The target was a DUF465 domain-containing protein from Gammaproteobacteria, possibly a single domain of it.

Target sequence: MLGENHLLTTDFPEFKEMIQTLCEQDNQFKQENSRYSLLDKEIRELELSNTPISDDEMHKLKHDRSVLKDALYARLKQMPA

Its site was almost entirely helical, mixing acidic and basic side chains with aliphatic ones, mostly leucines. The binder was a nanobody, numbered here sequentially rather than by an antibody scheme.

Starting design: QVQLQESGGGSVQAGGSLRLSCVASGSIGNISFMDWYRQAPGKQRELVAGIALYSNTLYGDFVKGRFTISRDNAKNTVYLQMDSLKPEDTAVYYCAASKSLSSPRRLSYWGHGTQVTVSS

Here is the predicted structure of the unmutated complex.
Amino acid sequence: MLGENHLLTTDFPEFKEMIQTLCEQDNQFKQENSRYSLLDKEIRELELSNTPISDDEMHKLKHDRSVLKDALYARLKQMPA
Amino acid sequence: QVQLQESGGGSVQAGGSLRLSCVASGSIGNISFMDWYRQAPGKQRELVAGIALYSNTLYGDFVKGRFTISRDNAKNTVYLQMDSLKPEDTAVYYCAASKSLSSPRRLSYWGHGTQVTVSS
């Protein structure tokens, strides 16, 4: 179900159970986590390949990843303990 | 403003194939993702496949290798090749586009949908 590479559970292992619960119960969280995973995969593949990308374009991608990660983290912090 | 137009839906027997197309027009310069979603009667809209700016892809778990998303940047078109279709794939399929997240508010654009009907 979750991708193996750069899951939110890797970045926030203390929230592993809560991430699984939200993915089962909240379609919007599941969709945003999928978008985060896709963007992270794109950044990683670009860094590993010789595909030409400008520093400015890479910065925009990494900024977008940070925005998604922060939004997902904010949602996790709203979950009851 | 972004306009999305889906085409290629229709009726097919189980085991058959369809290819959906989505053409984007308007202010398309900073679209980050283009996606296919589907919604069956009585169900929530769910992700089928997504494609990022540099062609990395993601699929919903139910796809299990049966569908392939691709894009033609020269035509601003995203395709969904659907093979080995099942009656459970019957739904309205929507194209969606999302612009870069660097703006303070993300904007998502949706097409009108195209009906896919798979009979047993």

All structures and binding effects below, however plausible, were computed and not measured.

## Candidate 1: positions 53, 54 and 55

In CDR2, Leu53 went to Tyr, Tyr54 to Asn and Ser55 to Lys. The backbones of Leu53 and Tyr54 had hydrogen-bonded to target Glu42, which Ser55 grazed, and Tyr54 had rested against target Glu42, Leu46, Ile53 and Leu61. Predicted binding was weaker than for the starting design. No reliable pose emerged, but a small, polar asparagine probably suited that largely hydrophobic patch poorly.

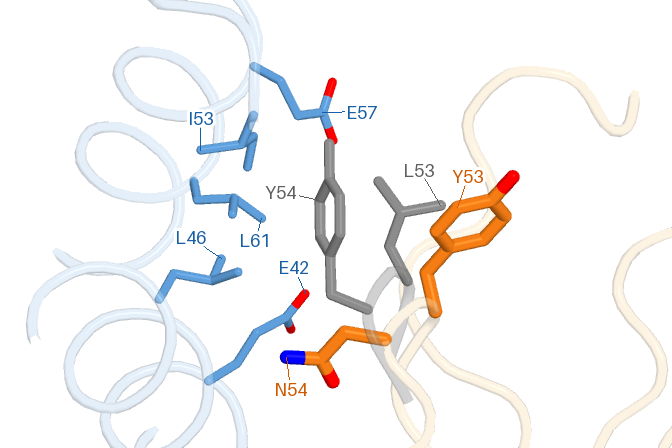
Tyr54 to Asn and Leu53 to Tyr, with old side chains gray, new ones orange, and target Glu42, Leu46, Ile53 and Leu61 blue. The close-ups each come from a single predicted structure, whose polar contacts are dashed; some don't hold up in repeat predictions, and the text doesn't count them.

## Candidate 2: positions 54, 98 and 101

Tyr54 to Asn came with Ser98 to Glu and Leu101 to Tyr in CDR3. Ser98 had brushed target Arg35, while Leu101 had touched target Leu68 and hydrogen-bonded through its backbone to Asp64. This was a poorer predicted binder. Its placement was uncertain, leaving the lost ring at 54 one suspect among several.

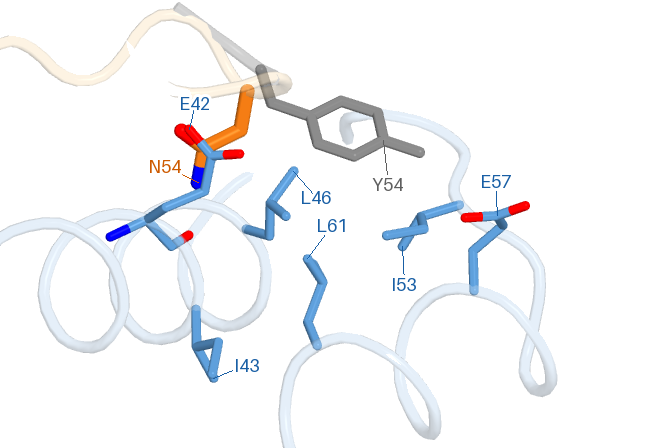
Tyr54 to Asn, laid onto the earlier pose beside target Glu42, Leu46, Ile53 and Leu61.

## Candidate 3: positions 54 and 55

Tyr54 to Asn was paired with Ser55 to Asp, both beside target Glu42. Predicted affinity was lower, with no dependable pose. The recurring asparagine was the likeliest cause, although it was never tested alone.

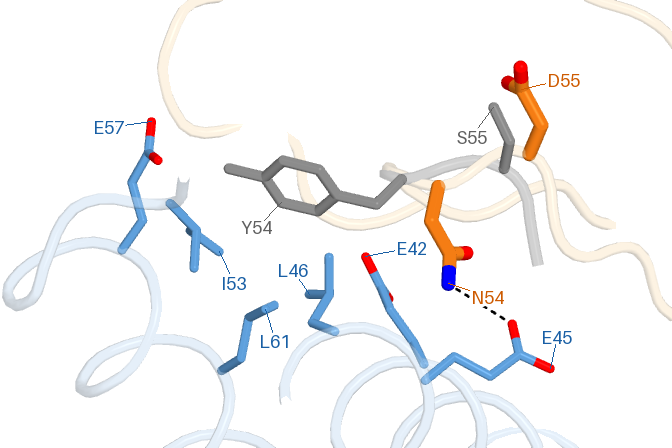
Tyr54 to Asn and Ser55 to Asp near target Glu42, Glu45 and Leu46.

## Candidate 4: positions 57 and 100

Thr57 to Leu replaced a residue skimming target Leu38 and Lys41, and Ser100 to Asn replaced one hydrogen-bonded to target Asp64. The candidate was predicted to bind more weakly, so the starting design remained the best design so far. There were no trustworthy contacts to explain why.

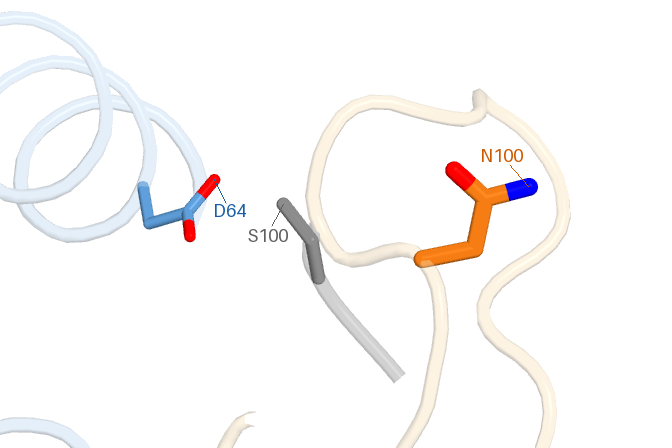
Ser100 to Asn, laid onto the earlier pose beside target Asp64.

## Candidate 5: positions 100 and 104

Ser100, the partner of target Asp64, went to Phe, and Pro104, which had no lasting contact, to Gly. Predicted binding was stronger, and both substitutions were carried forward.

In a shifted pose, Phe100 lay against target Asp64, Val67 and Leu68, and Gly104 grazed Val67. Binder Ser32 gained a hydrogen bond to target Asp64, and the Leu101 backbone one to target His63, while binder Tyr37 left target Gln31. Covering aliphatic surface with a ring plausibly helped, though glycine's flexibility may also have contributed.

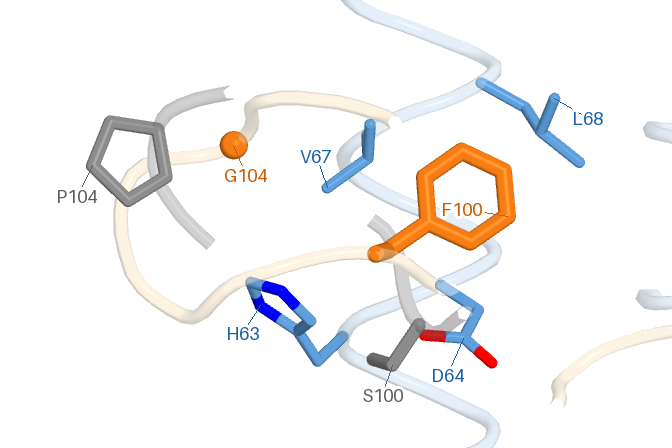
Ser100 to Phe and Pro104 to Gly near target His63, Asp64, Val67 and Leu68, with the old binder laid onto the new pose.

## Candidate 6: positions 57, 58 and 100

Thr57 to Trp and Leu58 to Trp accompanied Phe100 to Thr. Thr57 had brushed target Leu38, Leu58 had covered target Ser34, Arg35 and Leu38, and Phe100 the patch around target Val67. Predicted affinity was far lower. No pose was convincing; losing the ring at 100 and crowding CDR2 were both plausible causes.

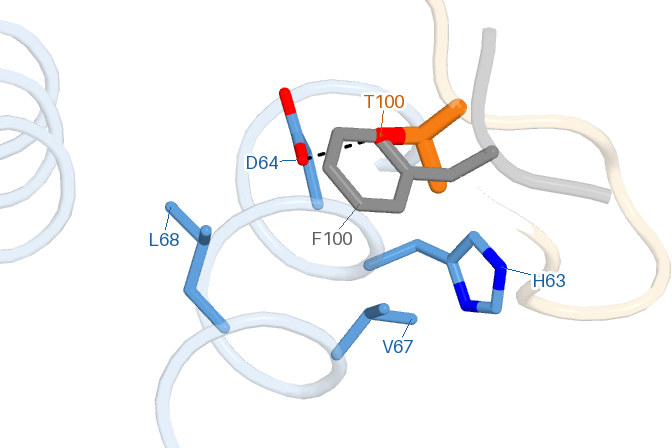
Phe100 to Thr beside target His63, Asp64, Val67 and Leu68.

## Candidate 7: positions 29, 56 and 106

The substitutions were Gly29 to Ser, Asn56 to Asp and Arg106 to Trp. Gly29 had no stable contact, Asn56 had touched target Leu38 and hydrogen-bonded to Glu42, and Arg106 had formed a salt bridge with target Glu32. The result was expected to be a weaker binder.

The pose moved, and Asp56 paired with target Lys41 but sat near Glu42 and Glu45. Trp106 lay against target Gln31, Glu32 and Leu68, with a hydrogen bond replacing the salt bridge. Repulsion and lost links, including binder Asp61 to target Lys30, may have outweighed the gains.

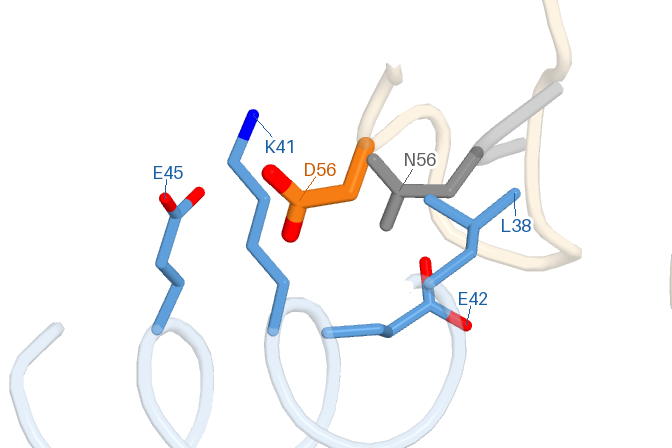
Asn56 to Asp among target Leu38, Lys41, Glu42 and Glu45.

## Candidate 8: positions 56 and 104

Asn56 to Asp, beside target Leu38 and Glu42, was combined with Gly104 to Tyr, at the edge of target Val67. Predicted binding was weaker. Tyr104 reached target Ala74, and binder Leu101 lost its bond to target His63. Asp56 again lay near target Glu42 and Glu45, supporting charge repulsion as an explanation.

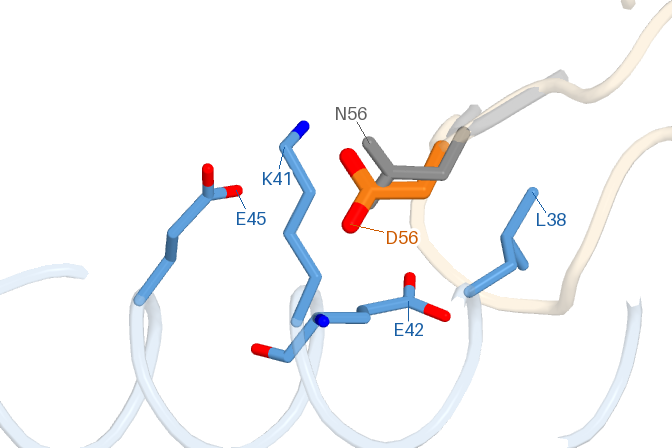
Asn56 to Asp with target Leu38, Lys41, Glu42 and Glu45.

## Candidate 9: positions 31 and 58

Ile31, in CDR1 and lightly touching target Lys60, went to Met, and Leu58, against target Ser34, Arg35 and Leu38, went to Tyr. This was a far poorer predicted binder. Without a reliable pose, neither substitution could be singled out.

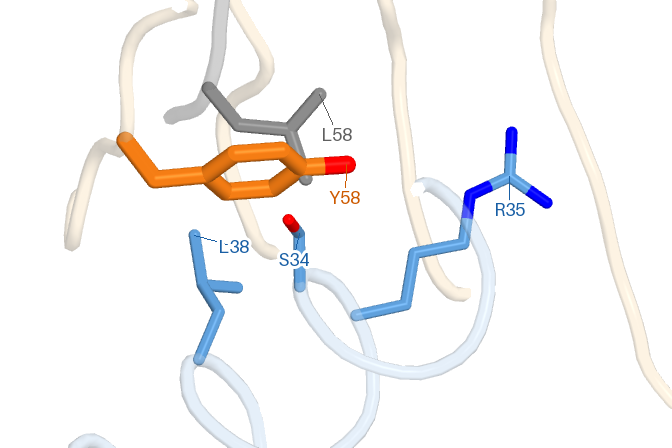
Leu58 to Tyr beside target Ser34, Arg35 and Leu38.

## Candidate 10: positions 32, 33 and 53

Ser32 went to His, Phe33 to Tyr and Leu53 to Ile. Ser32 had hydrogen-bonded to target Lys60 and Asp64, Phe33 had leaned on target Arg35, and Leu53 had grazed target Glu42 and Leu61. Predicted affinity was much lower. The pose was unresolved, but histidine may have been too bulky to reproduce serine's bonds.

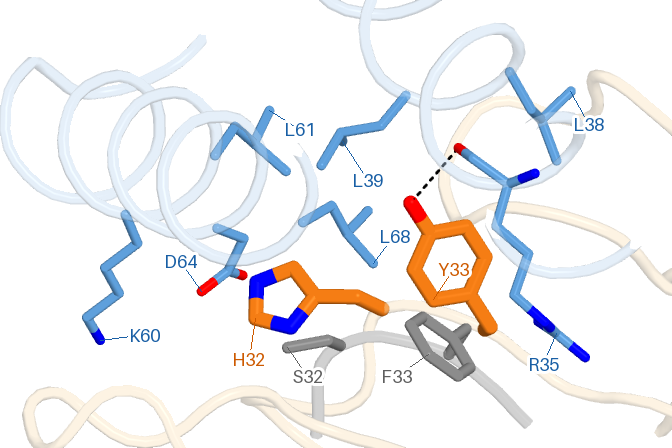
Ser32 to His and Phe33 to Tyr near target Arg35, Leu39, Lys60 and Asp64.

## Candidate 11: positions 58 and 102

Leu58 to Val shortened the side chain over target Ser34, Arg35 and Leu38, and Ser102 to Arg lengthened one skimming target His63. The candidate was predicted to bind more weakly. Val58 reached only Leu38, and Arg102 still just skimmed His63. Although binder Phe33 gained contact with target Leu68, reduced coverage at 58 probably mattered more.

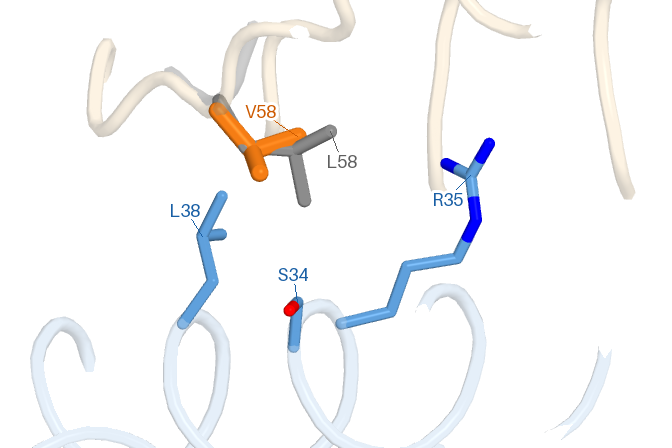
Leu58 to Val beside target Ser34, Arg35 and Leu38.

## Candidate 12: positions 52, 53 and 54

Ala52 went to Leu, Leu53 to Lys and Tyr54 to Phe. Ala52 had touched target Leu38, Leu53 had made only glancing contacts, and Tyr54 had covered its hydrophobic patch while hydrogen-bonding to target Glu57. Predicted binding was far stronger, making this the best design so far.

Leu52 spanned target Leu38, Leu39 and Glu42, and Lys53 formed a salt bridge with target Glu57. Phe54 kept the ring's packing and the backbone bond, while binder Leu58 lost target Ser34. Fuller packing and a charged partner for Glu57 in place of the hydroxyl probably helped, but their shares could not be separated.

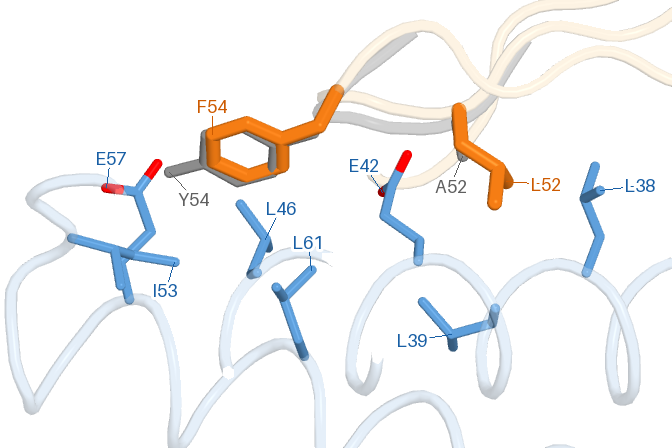
Tyr54 to Phe and Ala52 to Leu with target Leu38, Leu39, Glu42, Leu46, Ile53 and Leu61.

## Candidate 13: positions 35 and 52

Asp35, salt-bridged to target Arg35, went to Gln, and Leu52, against target Leu38, Leu39 and Glu42, went to Tyr. A much weaker binder was expected. No pose could be trusted, but a lost charge pair or an oversized ring could have been responsible.

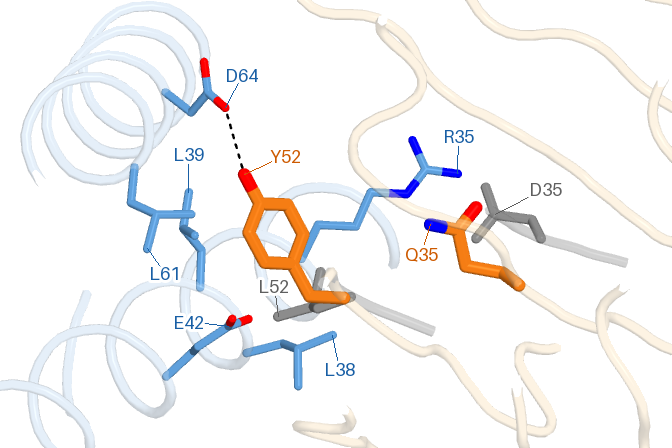
Leu52 to Tyr and Asp35 to Gln near target Arg35, Leu38, Leu39 and Glu42.

## Candidate 14: positions 54, 104 and 106

Phe54 went to Arg, Gly104 to Val and Arg106 to Glu. Phe54 had covered target Glu42, Leu46, Ile53 and Leu61, Gly104 had brushed target His63 and Val67, and Arg106 had paired with target Glu32. Predicted affinity was far lower.

In a shifted pose, Arg54 formed a salt bridge with target Glu57 but lost Ile53, Leu61 and the backbone bond to Glu42. Val104 grazed target Arg35, and Glu106 held no contact. The new charge pair apparently could not offset these losses.

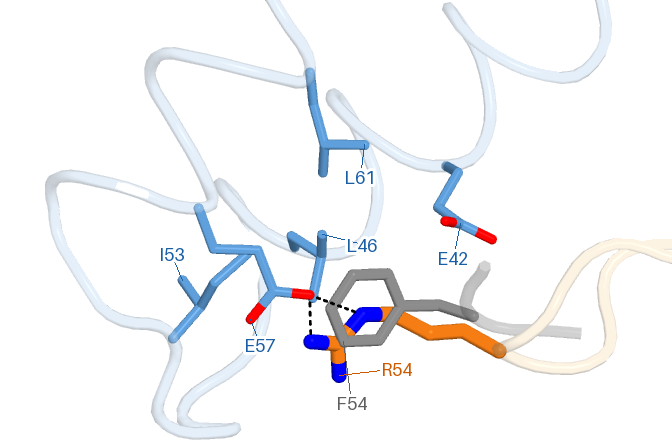
Phe54 to Arg among target Glu42, Leu46, Ile53, Glu57 and Leu61.

## Candidate 15: positions 30, 33 and 58

Asn30 went to Asp, Phe33 to Tyr and Leu58 to Tyr. Asn30 had rested on target Lys60, Phe33 on target Arg35, and Leu58 on target Arg35 and Leu38. Predicted binding was about unchanged, and the substitutions were not kept.

Both tyrosines preserved the packing, and Tyr58 added a hydrogen bond to Arg35. Asp30 only grazed Lys60, and binder Asn56 lost a bond to target Glu45, so gains and losses may have cancelled. Tyrosine seemed tolerable here, cautioning against blaming it alone for candidates 9 and 10.

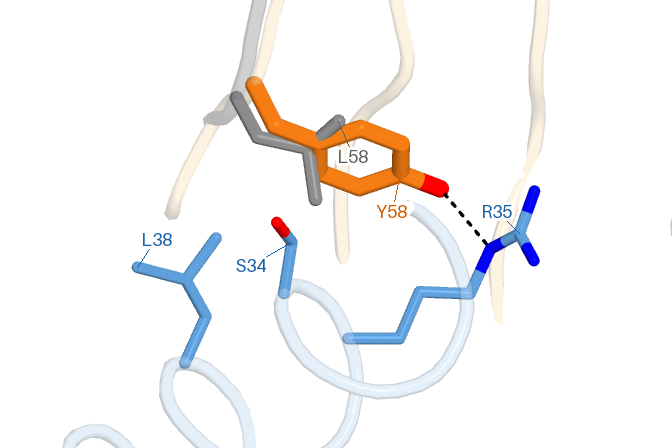
Leu58 to Tyr with target Ser34, Arg35 and Leu38.

## Candidate 16: positions 54 and 104

Phe54 to Leu, on the hydrophobic patch, came with Gly104 to Val, near target His63 and Val67. This was a poorer predicted binder. Leu54 retained target Glu42 and Leu46 but missed Ile53 and Leu61, and Val104 had no lasting contact. Hydrophobicity without the ring's reach seemed insufficient.

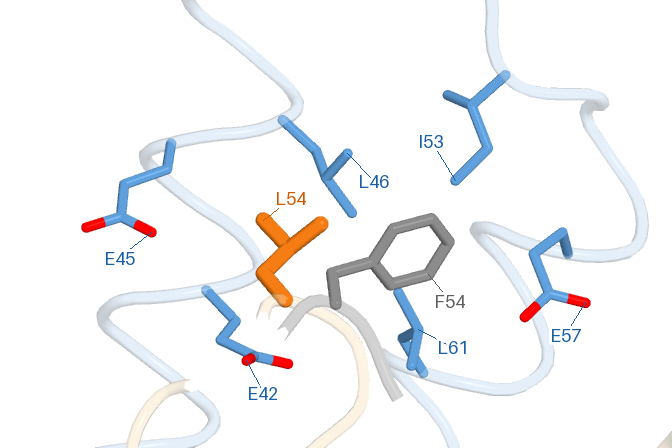
Phe54 to Leu among target Glu42, Leu46, Ile53 and Leu61.

## Candidate 17: positions 30 and 54

Asn30, against target Lys60, and Phe54, on the hydrophobic patch, both went to Ile. The candidate was predicted to bind far more weakly. Ile30 merely brushed Lys60, while Ile54 kept its backbone bond but packed against target Glu42 alone. Leaving more of the patch uncovered than leucine did may explain the larger loss.

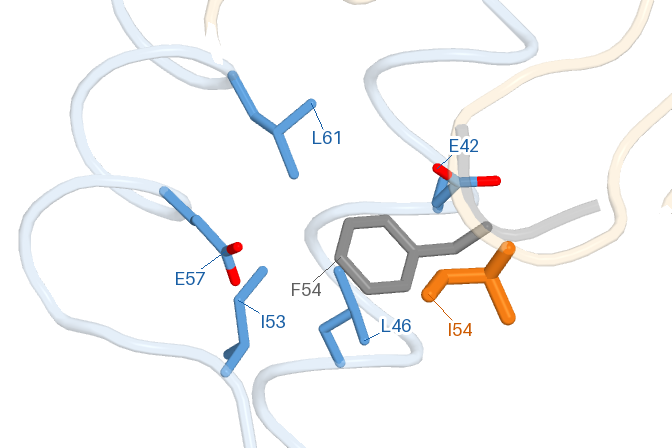
Phe54 to Ile among target Glu42, Leu46, Ile53 and Leu61.

## Candidate 18: positions 57 and 98

Thr57, grazing target Leu38, went to Ser, and Ser98, by then without stable contact, went to Ile. Predicted affinity was higher, and both were kept. Ser57 still grazed Leu38 and Ile98 only brushed target Arg35, so their own contacts explained little. The benefit may have been indirect, since binder Phe33 gained packing with target Leu39 and binder Leu58 regained target Ser34.

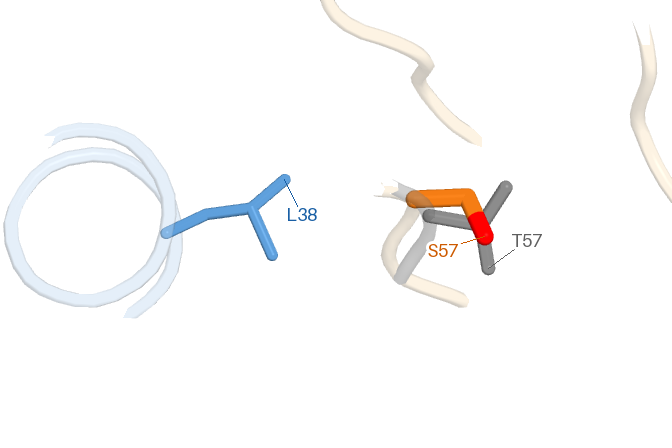
Thr57 to Ser beside target Leu38.

## What the predictions favored

Candidate 18 was the best overall and a far better predicted binder than the start. It carried Ala52 to Leu, Leu53 to Lys, Tyr54 to Phe, Thr57 to Ser, Ser98 to Ile, Ser100 to Phe and Pro104 to Gly.

Final design: QVQLQESGGGSVQAGGSLRLSCVASGSIGNISFMDWYRQAPGKQRELVAGILKFSNSLYGDFVKGRFTISRDNAKNTVYLQMDSLKPEDTAVYYCAAIKFLSSGRRLSYWGHGTQVTVSS

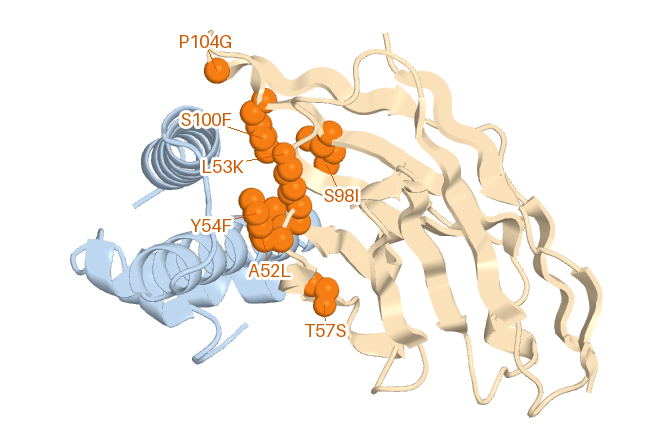
The final complex, with the target pale blue, the binder pale orange and side chains differing from the start as orange spheres.

The predictions favored broad coverage of the target's aliphatic surfaces. Binder position 54 suited a ring reaching target Leu46, Ile53 and Leu61, and position 100 a phenylalanine over target Val67 and Leu68. Leucines at 52 and 58 covered target Leu38 and its neighbors.

Around that packing, the favored design matched charges: binder Asp35 with target Arg35, Lys53 with target Glu57, Asp61 with target Lys30, and Arg106 with target Glu32. Small neutral residues supplied hydrogen bonds, binder Ser32 to target Lys60 and Asp64, and binder Asn56 to target Glu42 and Glu45.

Because substitutions always came in groups, individual preferences remained inferences. The predictions argued most consistently against a nonaromatic residue at binder position 54 or an acid at 56. More tentatively, they disfavored shortening 58, adding bulk at 32, going beyond leucine's size at 52, or giving up the salt bridges at 35 and 106.